Scientist: The target is CRISPR-associated endoribonuclease Cas2: MGNNNERDNDFAKDMDNVEEIEEKRKYLVVVIYDIVDDRRRLKMAKFLKGFGFRVQRSCFECILDMSLYKKLIDQIENYISDEDLLRVYRLTGNMEVKAWGDIKMIEDDDFLIL

The starting nanobody, numbered sequentially along its chain, is: QVQLQESGGGLVQAGGSLRLSCAASGITSPFYLMAWYRQTPGKQRERIAIIFRGGYTEYVDSVKGRFTISRDDAKNTMYLQMNSLIPEDTAVYYCNLILIGISGIQNFWGRGTQVTVSS

Every structure and every verdict on binding here is a computed prediction, not a measurement.

The first step is Glu58Asp + Ile105Pro in the nanobody. What happens?

Colleague: Glu58 in CDR2 has no steady partner, while Ile105 in CDR3 rests against target Tyr89 and Met95. The pair is predicted to be advantageous and becomes the parent. Pro105 keeps both contacts and adds target Val97, and Asp58 grazes target Thr92 and Gly93. The binder shifts, loosening some CDR1 contacts while its framework Arg47 hydrogen-bonds to the Gly93 backbone. Proline may stiffen the loop usefully, but either mutation could be responsible.

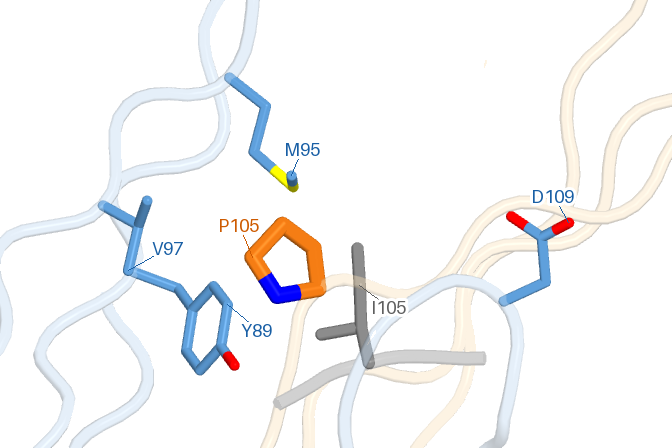
Ile105Pro is shown with the old side chain gray, the new one orange, and target Tyr89, Met95 and Val97 blue. Here and below, any dashes link polar atoms that lie close in one sampled model; the text counts only contacts that most of the models share.

Scientist: What about Pro30Asn + Ile100Phe?

Colleague: Pro30 in CDR1 brushes target Gln56, and Ile100 in CDR3 lies against target Val30 and Tyr89. This step is predicted to be severely damaging, so the parent stays. No reliable pose emerges. The ring may be too bulky, or CDR1 may miss proline's rigidity.

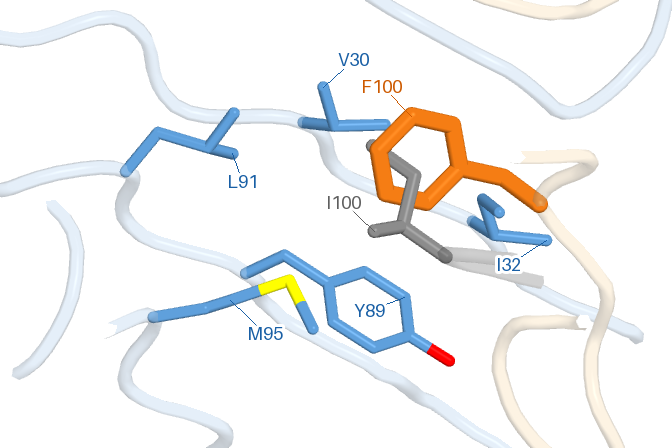
Ile100Phe is shown near target Val30, Ile32 and Tyr89.

Scientist: And Ile102Leu?

Colleague: Ile102 in CDR3 touches target Ile32, Tyr33, Leu85 and Leu86, with a backbone hydrogen bond to Arg87. The swap is predicted to be tolerated, essentially neutral, and is not kept. The pose shifts, but leucine retains all those partners except Leu86, suggesting that either aliphatic shape suits this largely hydrophobic patch.

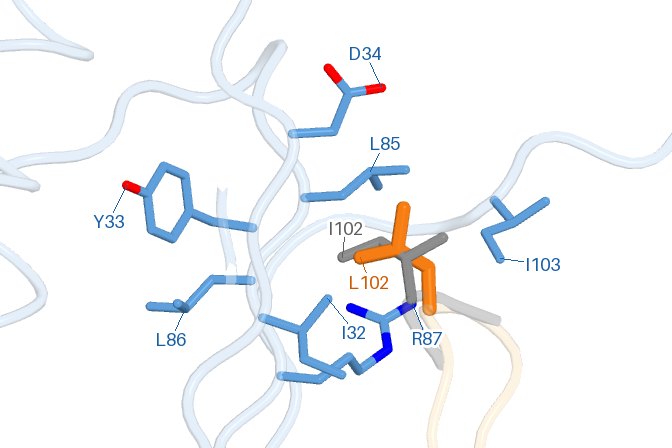
Ile102Leu is shown with target Ile32, Tyr33, Leu85 and Arg87.

Scientist: How does Leu99Asp fare?

Colleague: Leu99 in CDR3 makes no lasting contact with the target. Replacing it is predicted to be highly damaging, and the mutation is dropped. There is no trustworthy pose to explain why, though a charge here might disrupt the nanobody's own packing beneath the loop.

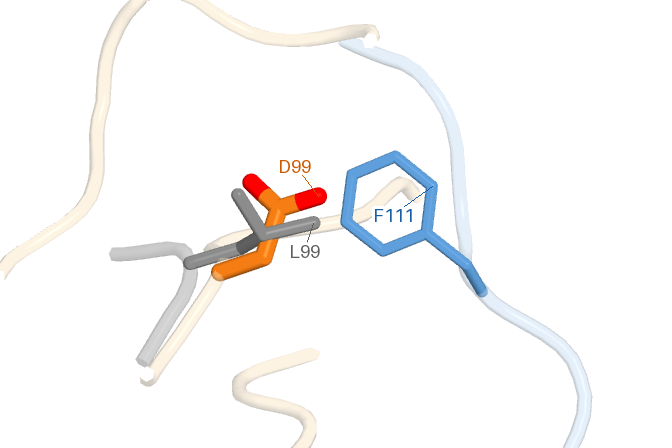
Leu99Asp is overlaid on the parent's pose near target Phe111.

Scientist: What does Gly54Ser do?

Colleague: Gly54 in CDR2 has no steady partner in this parent. Serine is predicted to be damaging, so glycine stays. Ser54 forms backbone and side-chain hydrogen bonds to target Glu61, but the binder moves and its Arg53 loses a salt bridge to that same glutamate. The new bonds may not repay the overall rearrangement.

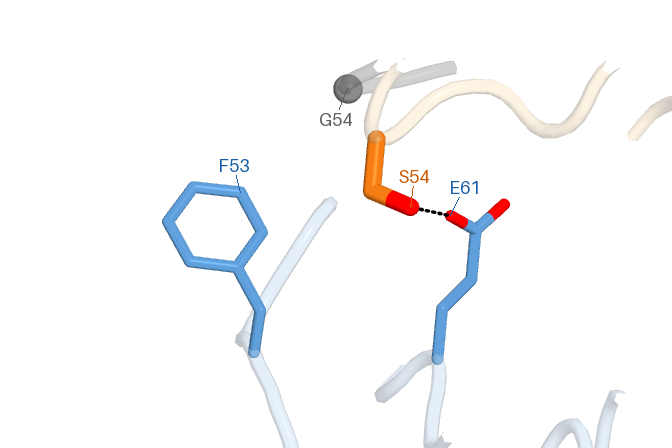
Gly54Ser is shown near target Phe53 and Glu61, with the parent overlaid on the new pose.

Scientist: Next comes Phe31Tyr + Ile100Leu. What is the prediction?

Colleague: Phe31 in CDR1 sits against target Val55, Gln56 and Cys59, and Ile100 against target Val30 and Tyr89. Together the mutations are predicted to be advantageous, giving a new parent. Both positions keep their partners. Tyr31 adds target Val30 and Glu61, hydrogen-bonding to the latter, and Leu100 adds target Met95. In the shifted pose, binder Arg53 and Gly54 make backbone hydrogen bonds to Glu61, although the salt bridge goes. A hydroxyl plausibly suits the carboxylate and leucine the nonpolar surface, but their contributions cannot be separated.

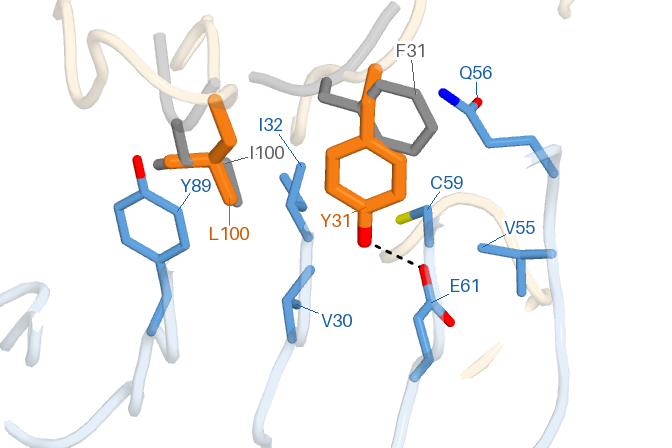
Phe31Tyr + Ile100Leu is shown with target Val30, Val55, Glu61 and Tyr89.

Scientist: What follows from Gly104Ser + Pro105Arg?

Colleague: Gly104 in CDR3 has a backbone hydrogen bond to target Tyr89, and Pro105 leans on target Tyr89 and Met95. The combination is predicted to be severely damaging and is discarded, with no dependable pose. Glycine and proline have unusual backbone preferences, so replacing them may distort the loop.

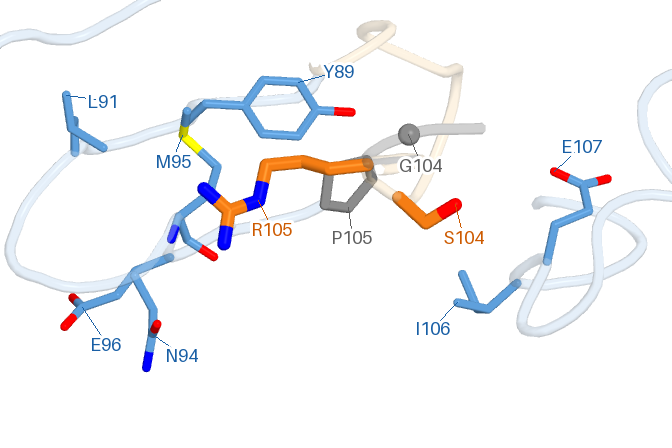
Gly104Ser + Pro105Arg is overlaid on the parent's pose near target Tyr89 and Met95.

Scientist: And Pro105Arg + Phe108Gly?

Colleague: Pro105 has those same two partners, while Phe108, later in CDR3, has no steady one. This too is predicted to be highly damaging, and the parent stands. Again the binder cannot be placed with confidence. Suspicion falls on the shared arginine, a long charged group replacing a compact nonpolar ring, but it never appears alone.

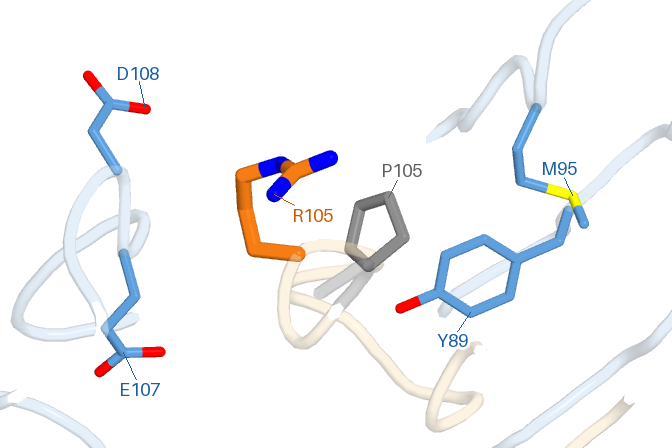
Pro105Arg is overlaid on the parent's pose near target Tyr89, Met95 and Glu107.

Scientist: How about Gly101Asn + Ser103Gly?

Colleague: In CDR3, Gly101 makes a backbone hydrogen bond to target Tyr89, and Ser103 skims target Tyr89 and Ile103. The step is predicted to be damaging and is set aside. Asn101 keeps the bond, and Gly103 grazes target Ile103 and Phe111. The pose shifts, however, separating binder Tyr31 from target Gln56 and breaking binder Arg47's bond to target Gly93. Relocating a glycine may change how the loop bends.

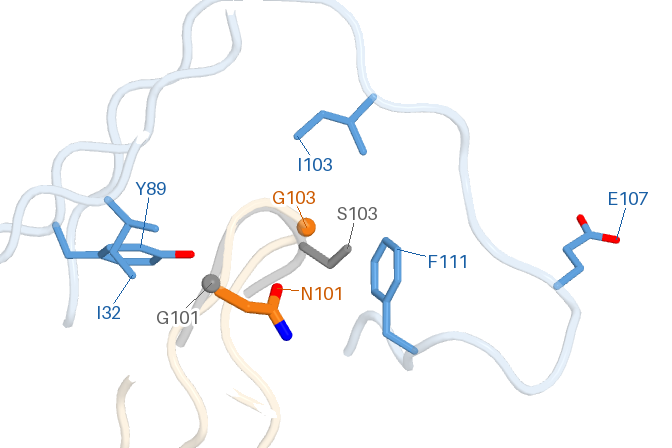
Gly101Asn + Ser103Gly is shown with target Tyr89, Ile103 and Phe111.

Scientist: What happens with Tyr31Ala + Leu100Tyr?

Colleague: Tyr31 spans target Val30, Val55, Gln56, Cys59 and Glu61, while Leu100 meets target Val30, Tyr89 and Met95. Changing both is predicted to be severely damaging, so neither change is kept. No credible pose remains. Alanine probably leaves a gap, and tyrosine may crowd leucine's site.

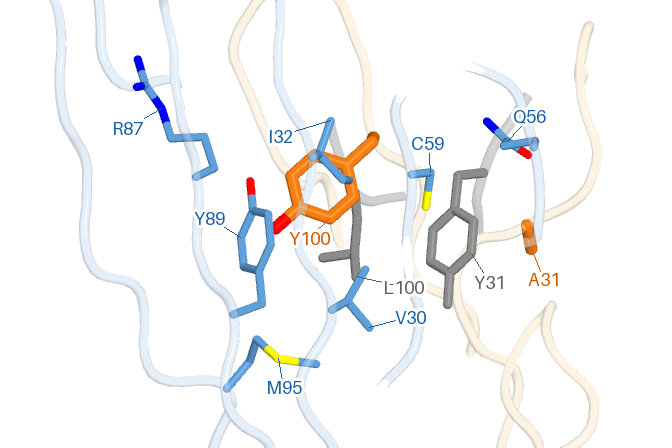
Tyr31Ala + Leu100Tyr is overlaid on the parent's pose near target Val30, Gln56 and Tyr89.

Scientist: What does Ile102Leu do on this parent?

Colleague: Ile102 now contacts target Tyr33, Leu85 and Arg87. Leucine is again predicted to be tolerated, with no appreciable change, and isoleucine stays. Leu102 nestles against target Ile32, Tyr33 and Leu85 and preserves the backbone bond to Arg87, so the exact branching seems unimportant.

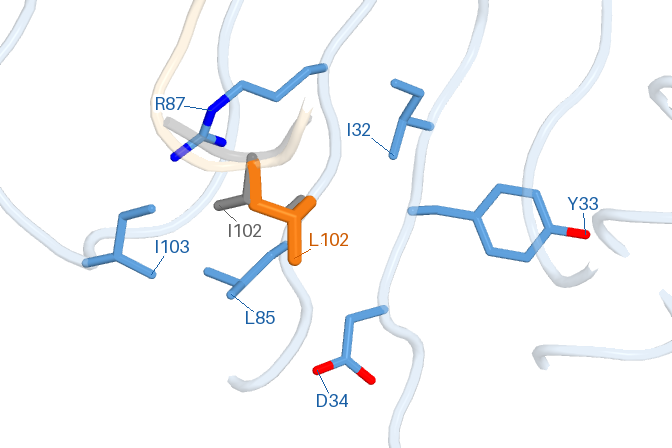
Ile102Leu is shown beside target Ile32, Tyr33, Leu85 and Arg87.

Scientist: And Ile50Leu + Phe108Asp?

Colleague: Ile50 in CDR2 touches target Leu91, and Phe108 still has no regular partner. This pair is predicted to be damaging and is left behind. Neither new residue holds a target contact, though binder Leu33 picks up Leu91. The cost could come from altered packing there or from the new charge within CDR3.

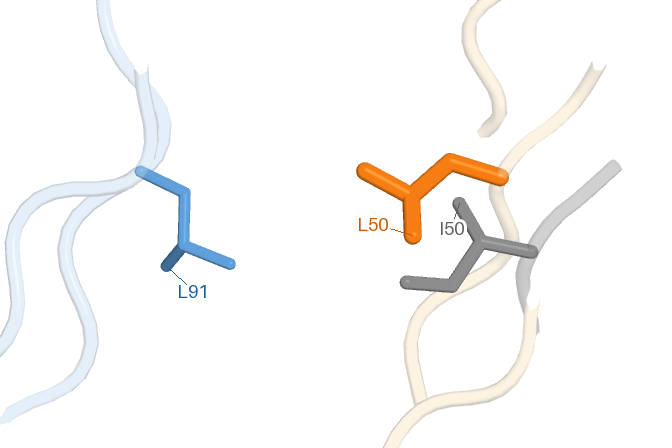
Ile50Leu is shown beside target Leu91.

Scientist: What about Tyr56Ile?

Colleague: Tyr56 in CDR2 lies on target Ile63. The mutation is predicted to be strongly damaging, so tyrosine remains. Isoleucine still reaches Ile63 and adds target Glu61, with mixed gains and losses elsewhere. The contacts do not explain so large a penalty, though a broad ring may cover this surface better.

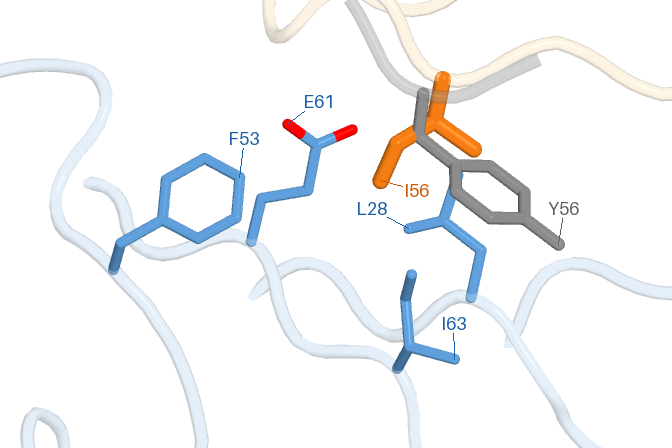
Tyr56Ile is shown with target Leu28, Phe53, Glu61 and Ile63.

Scientist: How does Gly54Ser + Ser103Arg turn out?

Colleague: Gly54 now has a backbone hydrogen bond to target Glu61, and Ser103 lightly touches target Tyr89 and Ile103. The pair is predicted to be tolerated, about level with the parent, and is not adopted. As the pose shifts, Ser54 adds a bond to Glu61, while Arg103 lies along target Ile103 and Ile106, bonding backbone to backbone with the latter. Arginine might offset the cost serine showed earlier, but the parent differs too.

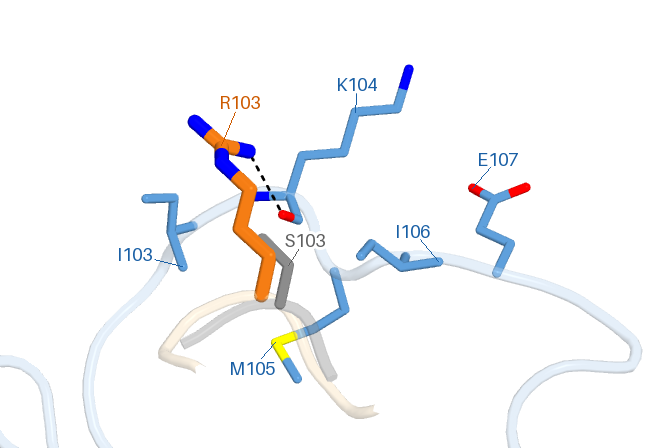
Ser103Arg is shown with target Ile103 and Ile106.

Scientist: What does Phe52Ala do?

Colleague: Phe52 in CDR2 presses against target Leu28 and Leu91. Trimming it is predicted to be advantageous, and this variant becomes the parent. Alanine only grazes target Leu28 and Glu61, so the contacts do not account for the gain. Perhaps the ring fits with some strain.

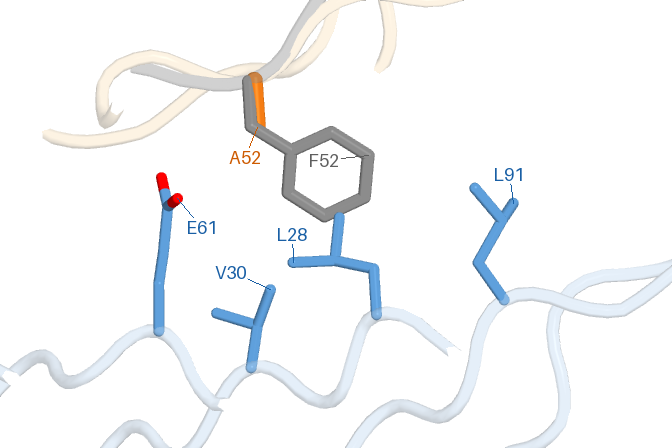
Phe52Ala is shown with target Leu28, Glu61 and Leu91.

Scientist: And Leu100Phe?

Colleague: Leu100 sits among target Val30, Tyr89 and Met95. Phenylalanine is predicted to be severely damaging and is rejected. It trades Val30 for target Ile32, and binder Gly104 loses its backbone bond to Tyr89. The ring likely pushes the loop out of place, consistent with both earlier steps that put an aromatic here.

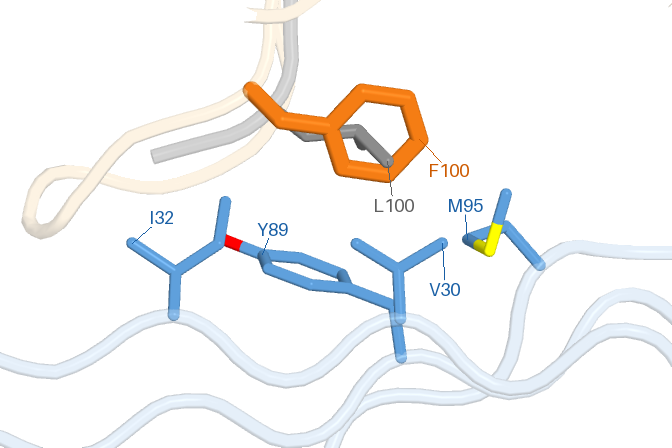
Leu100Phe is shown with target Val30, Ile32, Tyr89 and Met95.

Scientist: Which design is best overall?

Colleague: It carries Phe31Tyr + Phe52Ala + Glu58Asp + Ile100Leu + Ile105Pro and is predicted to be far better than the start, with a confidently modelled interface. Its sequence is: QVQLQESGGGLVQAGGSLRLSCAASGITSPYYLMAWYRQTPGKQRERIAIIARGGYTDYVDSVKGRFTISRDDAKNTMYLQMNSLIPEDTAVYYCNLILLGISGPQNFWGRGTQVTVSS

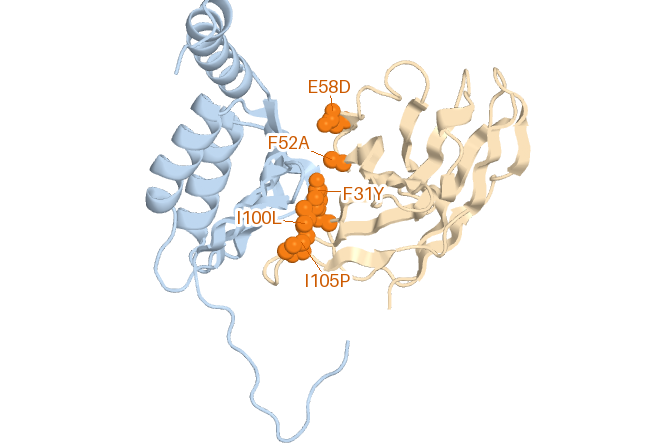
The final complex shows the target in pale blue, the binder in pale orange, and side chains that differ from the start as orange spheres.

Scientist: So what does this target want from a binder?

Colleague: The predictions favor nonpolar cover for its strands, secured by hydrogen bonds. In CDR3, that means aliphatic Leu100 against target Val30, Tyr89 and Met95, isoleucine or leucine at 102 against target Tyr33 and Leu85, and compact Pro105 on Tyr89. Binder Gly101 and Gly104 make backbone bonds to that tyrosine, and Ile102 makes one to target Arg87.

Around target Glu61, they favor binder Tyr31, offering both a ring and a hydroxyl, and backbone bonds from binder Arg53 and Gly54. CDR2 does best with a small residue at 52, aromatic Tyr56 over target Leu28 and Ile63, and Ile50 on target Leu91.

They argue against aromatics at binder position 100, aspartate at 99, isoleucine at 56 and serine alone at 54. On the weaker evidence of paired mutations, they also disfavor arginine at 105 and replacing Gly101 or Gly104. Extra contacts alone do not guarantee better predicted binding.